# Mutations at the interface of an antibody Fv and a Thermotoga DUF234 protein

Target, a DUF234 domain-containing protein from Thermotoga: MYVCKHCGSAMNKDVEIDIVGIKGNTLYVGECKWSNKKIDVRVLDRLRSKVPYLLKDLQVDNLSVVYYLFSRSGFDGLKETEEVKLVELKDLFR

Starting heavy (HC) and light (LC) chain variable domains, each numbered sequentially: VH: EVQLQQSGPELEKPGASVKISCKASGYTFTYYPMNWVKQSNGKSLEWIGNIYPDDGDTSYNQKFKGRATLTVDKSSSTAYMQLKSLTSEDSAVYYCARSSVVSWALEYWGQGTTLTVSS VL: DIQMTQSPASLSASVGETVTITCRASKNIYMFLAWYQQKQGKSPQLLVYNANRLAEGVPSRFSGSGSGTQFSLKINSLQPEDFGSYYCQHSFLLPYTFGGGTKLEIK

Here is the predicted structure of the unmutated complex.
Amino acid sequence: MYVCKHCGSAMNKDVEIDIVGIKGNTLYVGECKWSNKKIDVRVLDRLRSKVPYLLKDLQVDNLSVVYYLFSRSGFDGLKETEEVKLVELKDLFR
Amino acid sequence: EVQLQQSGPELEKPGASVKISCKASGYTFTYYPMNWVKQSNGKSLEWIGNIYPDDGDTSYNQKFKGRATLTVDKSSSTAYMQLKSLTSEDSAVYYCARSSVVSWALEYWGQGTTLTVSS
Amino acid sequence: DIQMTQSPASLSASVGETVTITCRASKNIYMFLAWYQQKQGKSPQLLVYNANRLAEGVPSRFSGSGSGTQFSLKINSLQPEDFGSYYCQHSFLLPYTFGGGTKLEIK
């Protein structure tokens, strides 16, 4: 499982999915943004749109997906749910 | 409150074209994709396609490719579906519906627009 | 395209009964399935997303289950307002497709 404890070292403008991992029956996918702009729902939508292409050739039953969004500058119009986790990057280094 | 208000009923002849509108309110129009769904005979549902209003990117069900065109007007928060070369098989109710960004489930639906194609 | 096979096509039940509607996908769609309710003359309304999550305002007598290729919608203690048509729909790969629908009639 990949967790964004290394978002600073993983900040690459060409990376489409920054974090991918499986634990048990859960797929974890994450996106890290170090920009001055808050993350909004479109970042979540873009991350979500990649998941089917990651999964289409897998032969695993009962797989749930959890989305992690890591932001330097916070979030706009997003709320945490069981499926969506919101983390400010400053909280990773404390 | 999220609302999707569609244009009124259409009556057309075979070979004509129609353009149905869907005016969105109660949310940021450019943040969410808009989908279009056809319902035939009051039962069968078919996804026509979707459009992302922020950049105009579209995806179409192959069944409708070449006949359906999805567009938006960002200034009026309005989505449009144009269907050309109509046949009687296009007689149906057409819905616009906004996706949820997490599940892409169709969370909010317009009231529907009835299209009747008859010679 | 991924085909969604829904059964039964119609179902008669009495108020207070528990009913189950099933949906089968032709390919693994994981948890990317929604259920909709449509009352006559109205637009469809979302009931369940991500296979087992209730949409806002949906009574707890509704529940969704399943993953992969087999899914179910269960309605406990059926109420008069529950009859109408029910549809499953996948949102895994394009094009999205719907099941053929189940018409639930109250005896």

Nothing was measured in the laboratory; all structures and outcomes are computed predictions.

## 1. LC R53K and LC F92L

LC R53, in CDR-L2, forms salt bridges with target E82 and E83, while LC F92, in CDR-L3, rests on helical target residues P52, L55 and K56. Mutating them to lysine and leucine yields a binder predicted to grip far less firmly than the starting design, which remains the reference. No reliable complex emerges, so new contacts cannot be read. Lysine keeps the charge, making the lost aromatic ring a plausible but unproven cause.

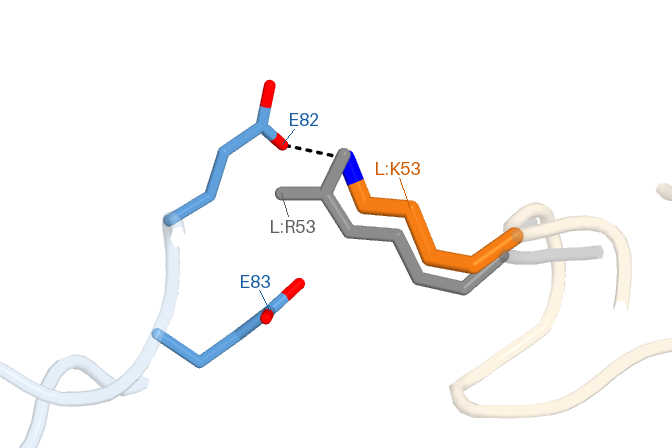
LC R53K beside target E82 and E83, with the old side chain gray, the new one orange and target residues blue. Throughout, dashed lines are the polar contacts of just the one model drawn; the text goes by what most predictions agree on, which may be fewer bonds.

## 2. HC Y52G and LC F32N

HC Y52, in CDR-H2, hydrogen-bonds to target D45, and LC F32, in CDR-L1, covers target R48, V51 and L55. Carrying glycine and asparagine there, the Fv is expected to be a much weaker binder than the reference. Its placement is uncertain, perhaps because two rings are removed from the target's helical surface at once.

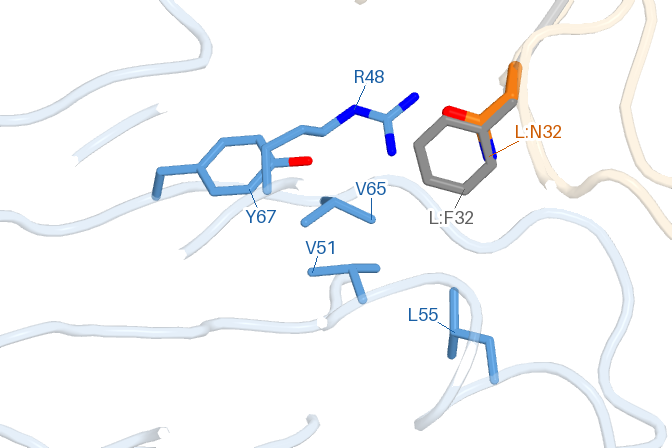
LC F32N, overlaid on the earlier pose, with target R48, V51 and L55.

## 3. HC Y31D, HC D54N and LC Y49D

HC Y31, in CDR-H1, lies against target D40, V41 and R42; HC D54 also meets R42, and framework residue LC Y49 has no stable contact. Modelled with the target, the triple mutant appears to bind far more weakly. Without a dependable structure, the effects of two lost rings and several altered charges cannot be separated.

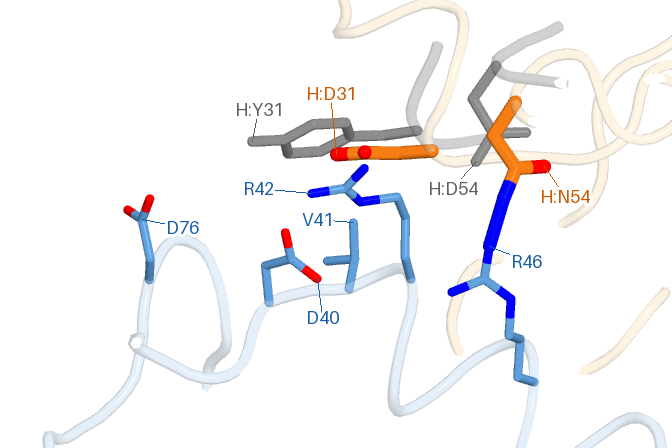
HC Y31D and HC D54N near target D40, V41 and R42.

## 4. LC F92I and LC L93F

LC F92 and LC L93 together cover target P52, Y53, L55 and K56. There is reason to expect that isoleucine and phenylalanine in their places make binding much weaker. The model finds no convincing arrangement. Both replacements are hydrophobic, suggesting that this patch also demands a particular shape.

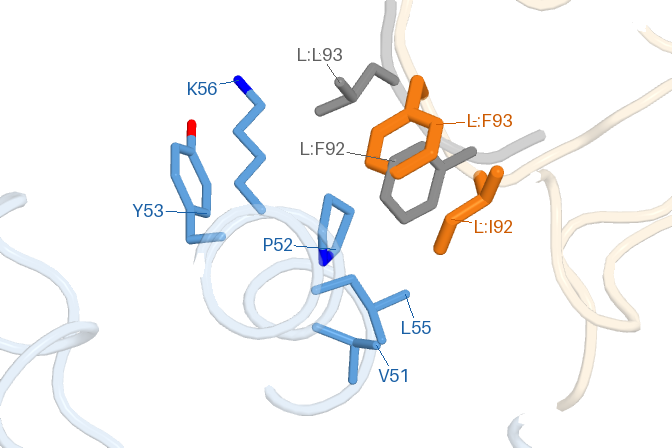
LC F92I and LC L93F with target P52, Y53, L55 and K56.

## 5. HC Y31E and HC V102E

HC Y31 contacts target D40 to R42, while HC V102, in CDR-H3, touches target V84 and hydrogen-bonds through its backbone to R48. The double glutamate variant is computed to bind far worse than the reference. No trustworthy pose results; burying a carboxylate against target V84 may be costly, although either mutation could be responsible.

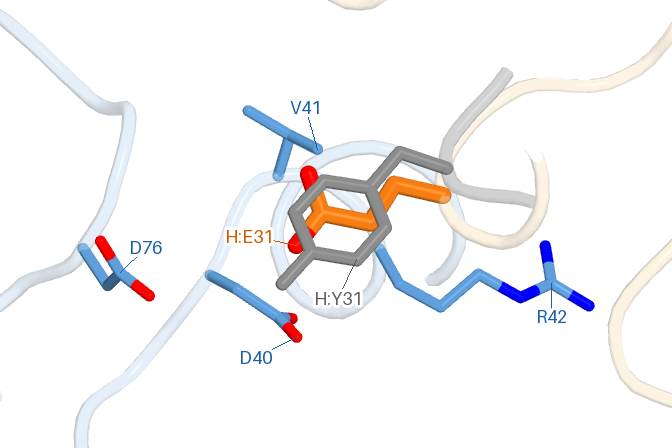
HC Y31E near target D40, V41 and R42.

## 6. HC D54A and LC S91L

HC D54 lies against target R42, and LC S91, in CDR-L3, only grazes target R48. Substituting alanine and leucine improves predicted binding, and this variant becomes the reference.

HC A54 keeps little contact with target R42, but LC L91 gains a backbone hydrogen bond to R48. HC V102 leaves target V84 for L44 and R48, and HC S103 bonds to target D45, against which HC Y52 and HC V101 no longer pack. The gain may reflect CDR-H3 settling differently on the helix, though neither mutation is tested alone.

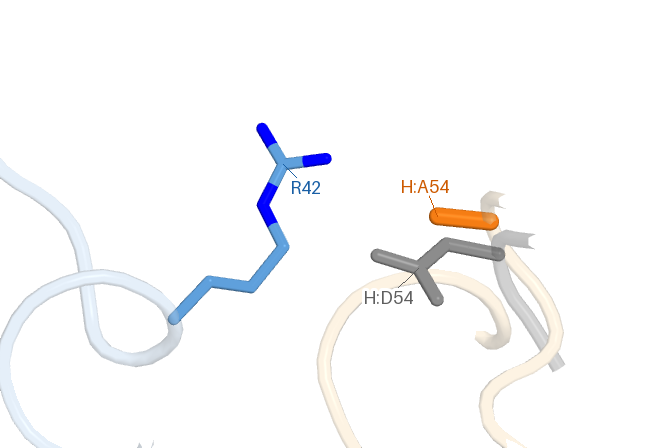
HC D54A beside target R42.

## 7. HC Y31F and LC F92I

HC Y31 still meets target D40 to R42, and LC F92 meets target P52, L55 and K56. Phenylalanine and isoleucine at these sites yield a binder expected to hold far less firmly than the reference. Its pose is unresolved. LC F92I also appears in variant 4, hinting that a β-branched side chain substitutes poorly for the flat ring.

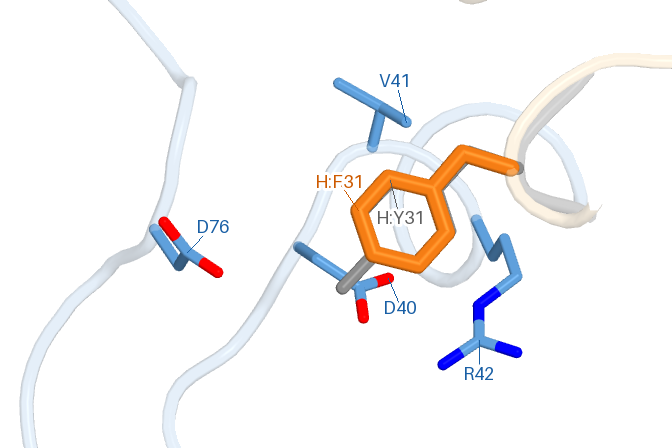
HC Y31F, superimposed on the earlier pose, near target D40, V41 and R42.

## 8. HC Y31N and HC P33D

Both mutations fall in CDR-H1, where HC Y31 covers target V41 and its neighbours and HC P33 brushes target D45. Carrying them, the Fv is predicted to be a much weaker binder. No credible complex forms in the model. Aspartate could repel target D45, and removing proline could loosen the loop.

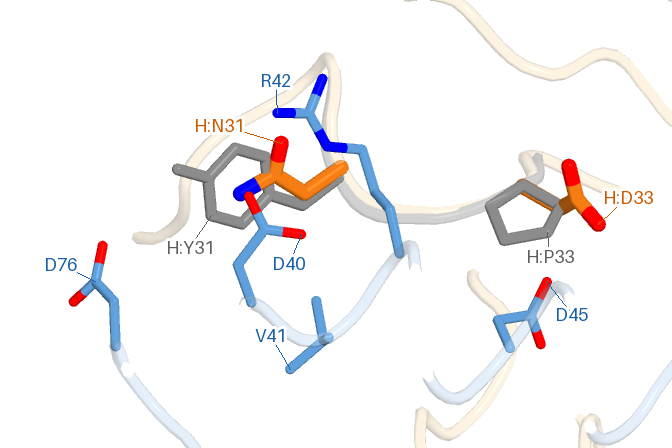
HC Y31N and HC P33D, overlaid on the earlier pose, near target V41, R42 and D45.

## 9. HC W104R and LC L93E

In this reference, HC W104 of CDR-H3 lies against target Y67 and E83, and LC L93 against target P52 and Y53. The variant with arginine and glutamate is, as modelled, a far weaker binder. It cannot be placed with confidence, possibly because two hydrophobic contact residues become charged.

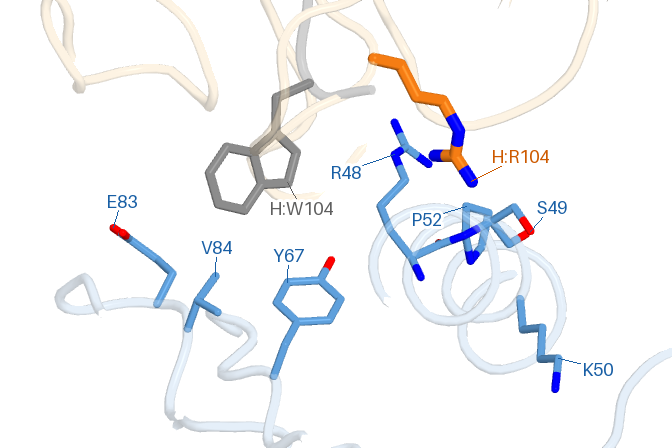
HC W104R, superimposed on the earlier pose, with target R48, Y67 and E83.

## 10. HC Y31D, HC Y52L and LC Y30H

HC Y31 contacts target D40 to R42, and HC Y52 hydrogen-bonds to target D45. LC Y30, in CDR-L1, packs against target L55 and L63 and bonds to the backbone of L55 and L58. There is reason to expect that the three mutations make binding stronger, and all pass into the new reference.

HC L52 spreads over target V41, R42 and D45, while HC D31 only skims target V41 and G77. LC H30 touches target L55 and N62 and bonds to the L63 backbone. HC A54 and HC D55 close on target R42 and HC V101 reaches L44, although HC Y32, HC V102 and HC S103 each lose a contact. Better packing around target R42 may explain the gain. HC Y31D, also present in variant 3, is evidently tolerated in this combination.

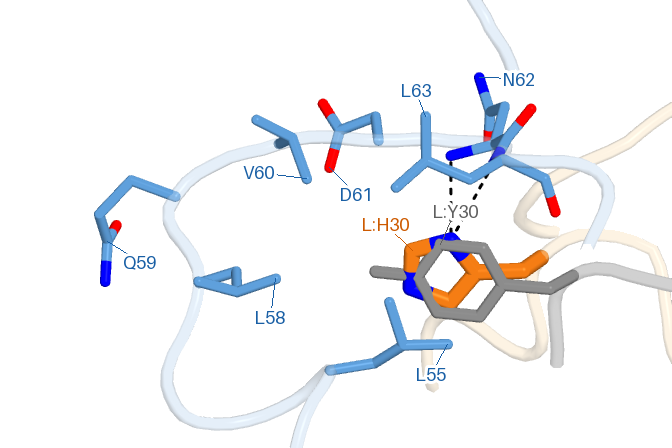
LC Y30H with target L55, L58, N62 and L63.

## 11. LC M31L and LC R53N

LC M31, in CDR-L1, lightly touches target N62, L63 and S64, and LC R53 retains a salt bridge with target E82. The variant with leucine and asparagine is predicted to bind better, and replaces the reference.

LC L31 rests on target N62, whereas LC N53 has no lasting contact. LC H30 now bonds to the target V60 backbone and framework LC S67 to target D61, while LC F32 loses target V51. A closer fit to this target loop may outweigh the lost salt bridge, whose apparent dispensability points towards LC F92L as the problem in variant 1.

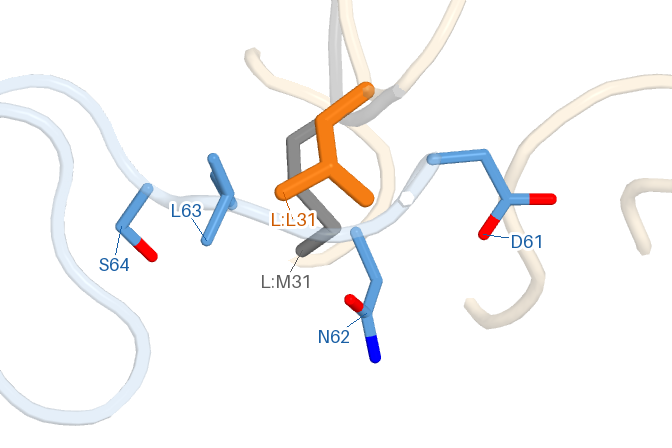
LC M31L beside target D61, N62, L63 and S64.

## 12. HC P33L, HC W104R and LC L93E

HC P33 grazes target D45. HC W104 now hydrogen-bonds to D45 and lies on target R48 and S49, while LC L93 covers target P52 and Y53. Together, the mutations greatly weaken predicted binding. The model offers no firm pose, but arginine might be repelled by target R48 where tryptophan packs against it.

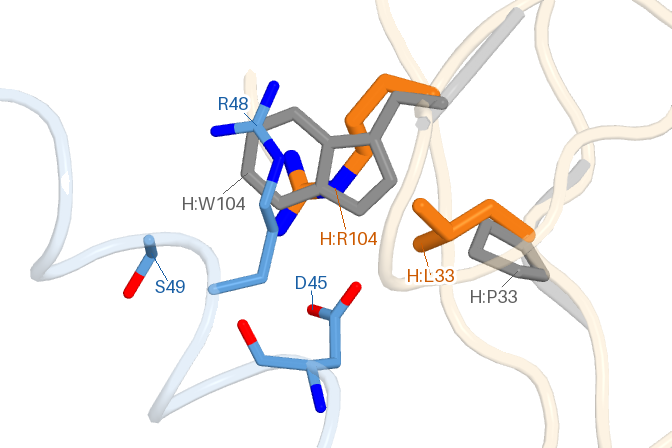
HC W104R and HC P33L, overlaid on the earlier pose, with target D45, R48 and S49.

## 13. HC W104R and LC L93E

Here HC P33 is retained, and only HC W104, on target D45, R48 and S49, and LC L93, on target P52 and Y53, are mutated. The pair yields a binder predicted to grip far less firmly than the reference. The complex is again unresolved, so HC P33L is not needed to explain the preceding loss.

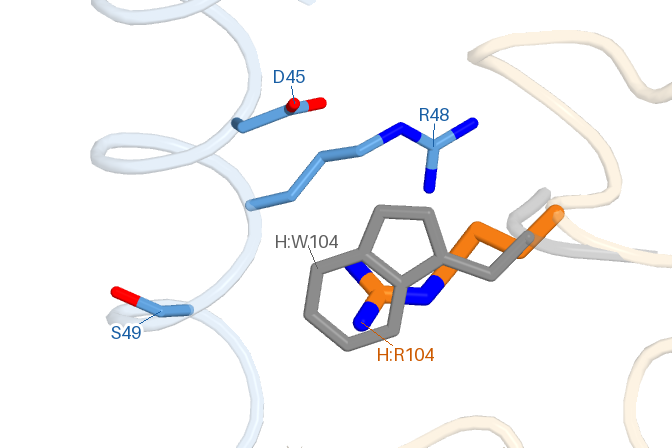
HC W104R with target D45, R48 and S49.

## 14. HC S100D and LC L93E

HC S100, in CDR-H3, has no consistent contact, whereas LC L93 sits on target P52 and Y53. Carrying aspartate and glutamate there, the Fv is expected to bind about as well as the reference, which is kept.

HC D100 approaches the like-charged target E83, and LC E93 makes no stable contact. The contacts do not explain why these changes cost so little. Tolerance of LC L93E nevertheless implicates HC W104R in variants 9, 12 and 13.

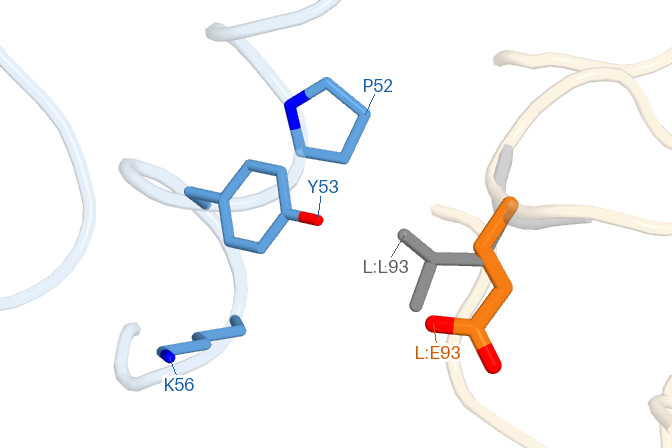
LC L93E near target P52, Y53 and K56.

## 15. HC S99A and HC W104R

Within CDR-H3, HC S99 makes no regular contact, while HC W104 engages target D45, R48 and S49. Modelled with alanine and arginine in these places, the Fv seems a far weaker binder. No reliable pose is found, as with every variant containing HC W104R, supporting the inference that the indole ring matters.

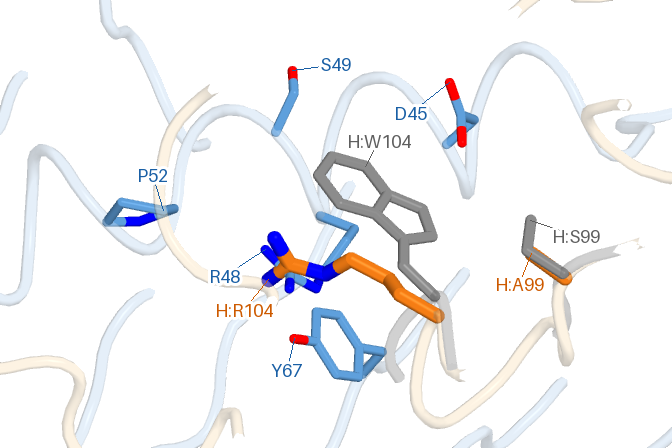
HC W104R and HC S99A, superimposed on the earlier pose, with target D45, R48 and S49.

## 16. HC L52V, HC A54G and HC V102I

HC L52 covers target V41, R42 and D45, and HC A54 touches R42. HC V102 fits among target L44, Y67, E83 and V84, with a backbone bond to R48. There is reason to expect that these conservative mutations make binding much weaker. With no dependable structure, the cause is uncertain: shortening CDR-H2 side chains may uncover target R42, or isoleucine may crowd its pocket.

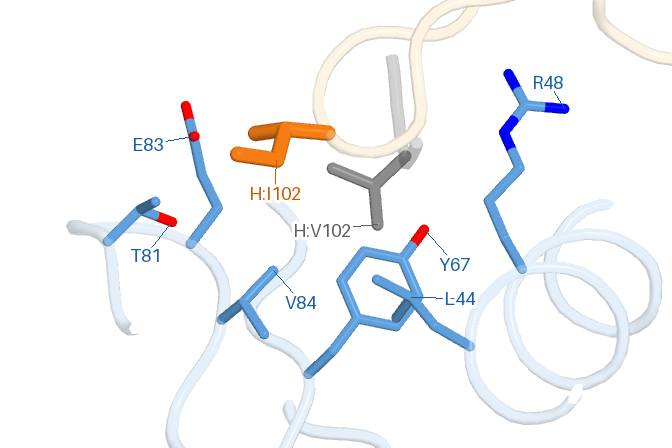
HC V102I among target L44, R48, Y67, E83 and V84.

## What the predictions favor

Variant 11 is the best design, with a confidently modelled interface and far stronger predicted binding than the start. It carries HC Y31D, Y52L and D54A, and LC Y30H, M31L, R53N and S91L.

Final sequences: VH: EVQLQQSGPELEKPGASVKISCKASGYTFTDYPMNWVKQSNGKSLEWIGNILPADGDTSYNQKFKGRATLTVDKSSSTAYMQLKSLTSEDSAVYYCARSSVVSWALEYWGQGTTLTVSS VL: DIQMTQSPASLSASVGETVTITCRASKNIHLFLAWYQQKQGKSPQLLVYNANNLAEGVPSRFSGSGSGTQFSLKINSLQPEDFGSYYCQHLFLLPYTFGGGTKLEIK

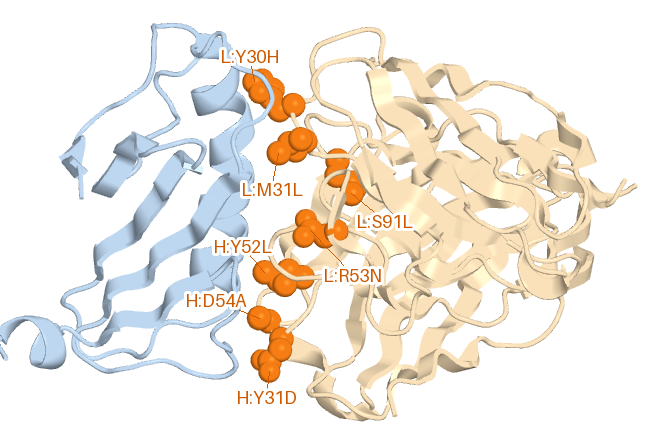
The final complex, with the target pale blue, the binder pale orange and the mutated side chains as orange spheres.

The predictions favor covering the target's helical surface from V41 to K56 with well-fitted, largely hydrophobic side chains. These are leucine at HC 52 over target V41 and R42, valines at HC 101 and 102 around target L44, tryptophan at HC 104 on target D45 and R48, and phenylalanines at LC 32 and 92 on target L55. Hydrogen bonds complete the fit, from the HC V102 and LC L91 backbones to target R48, and from LC H30 and LC S67 to the target loop at V60 and D61.

The salt bridge from LC 53 appears dispensable, and HC 31 and LC 93 can accept acidic residues in some combinations. The changes to avoid are arginine at HC 104, aliphatic replacements for LC F92 and, more tentatively, altering HC P33, HC V102 or LC F32 or shortening HC L52. Because mutations are always made in groups, each of these preferences remains an inference.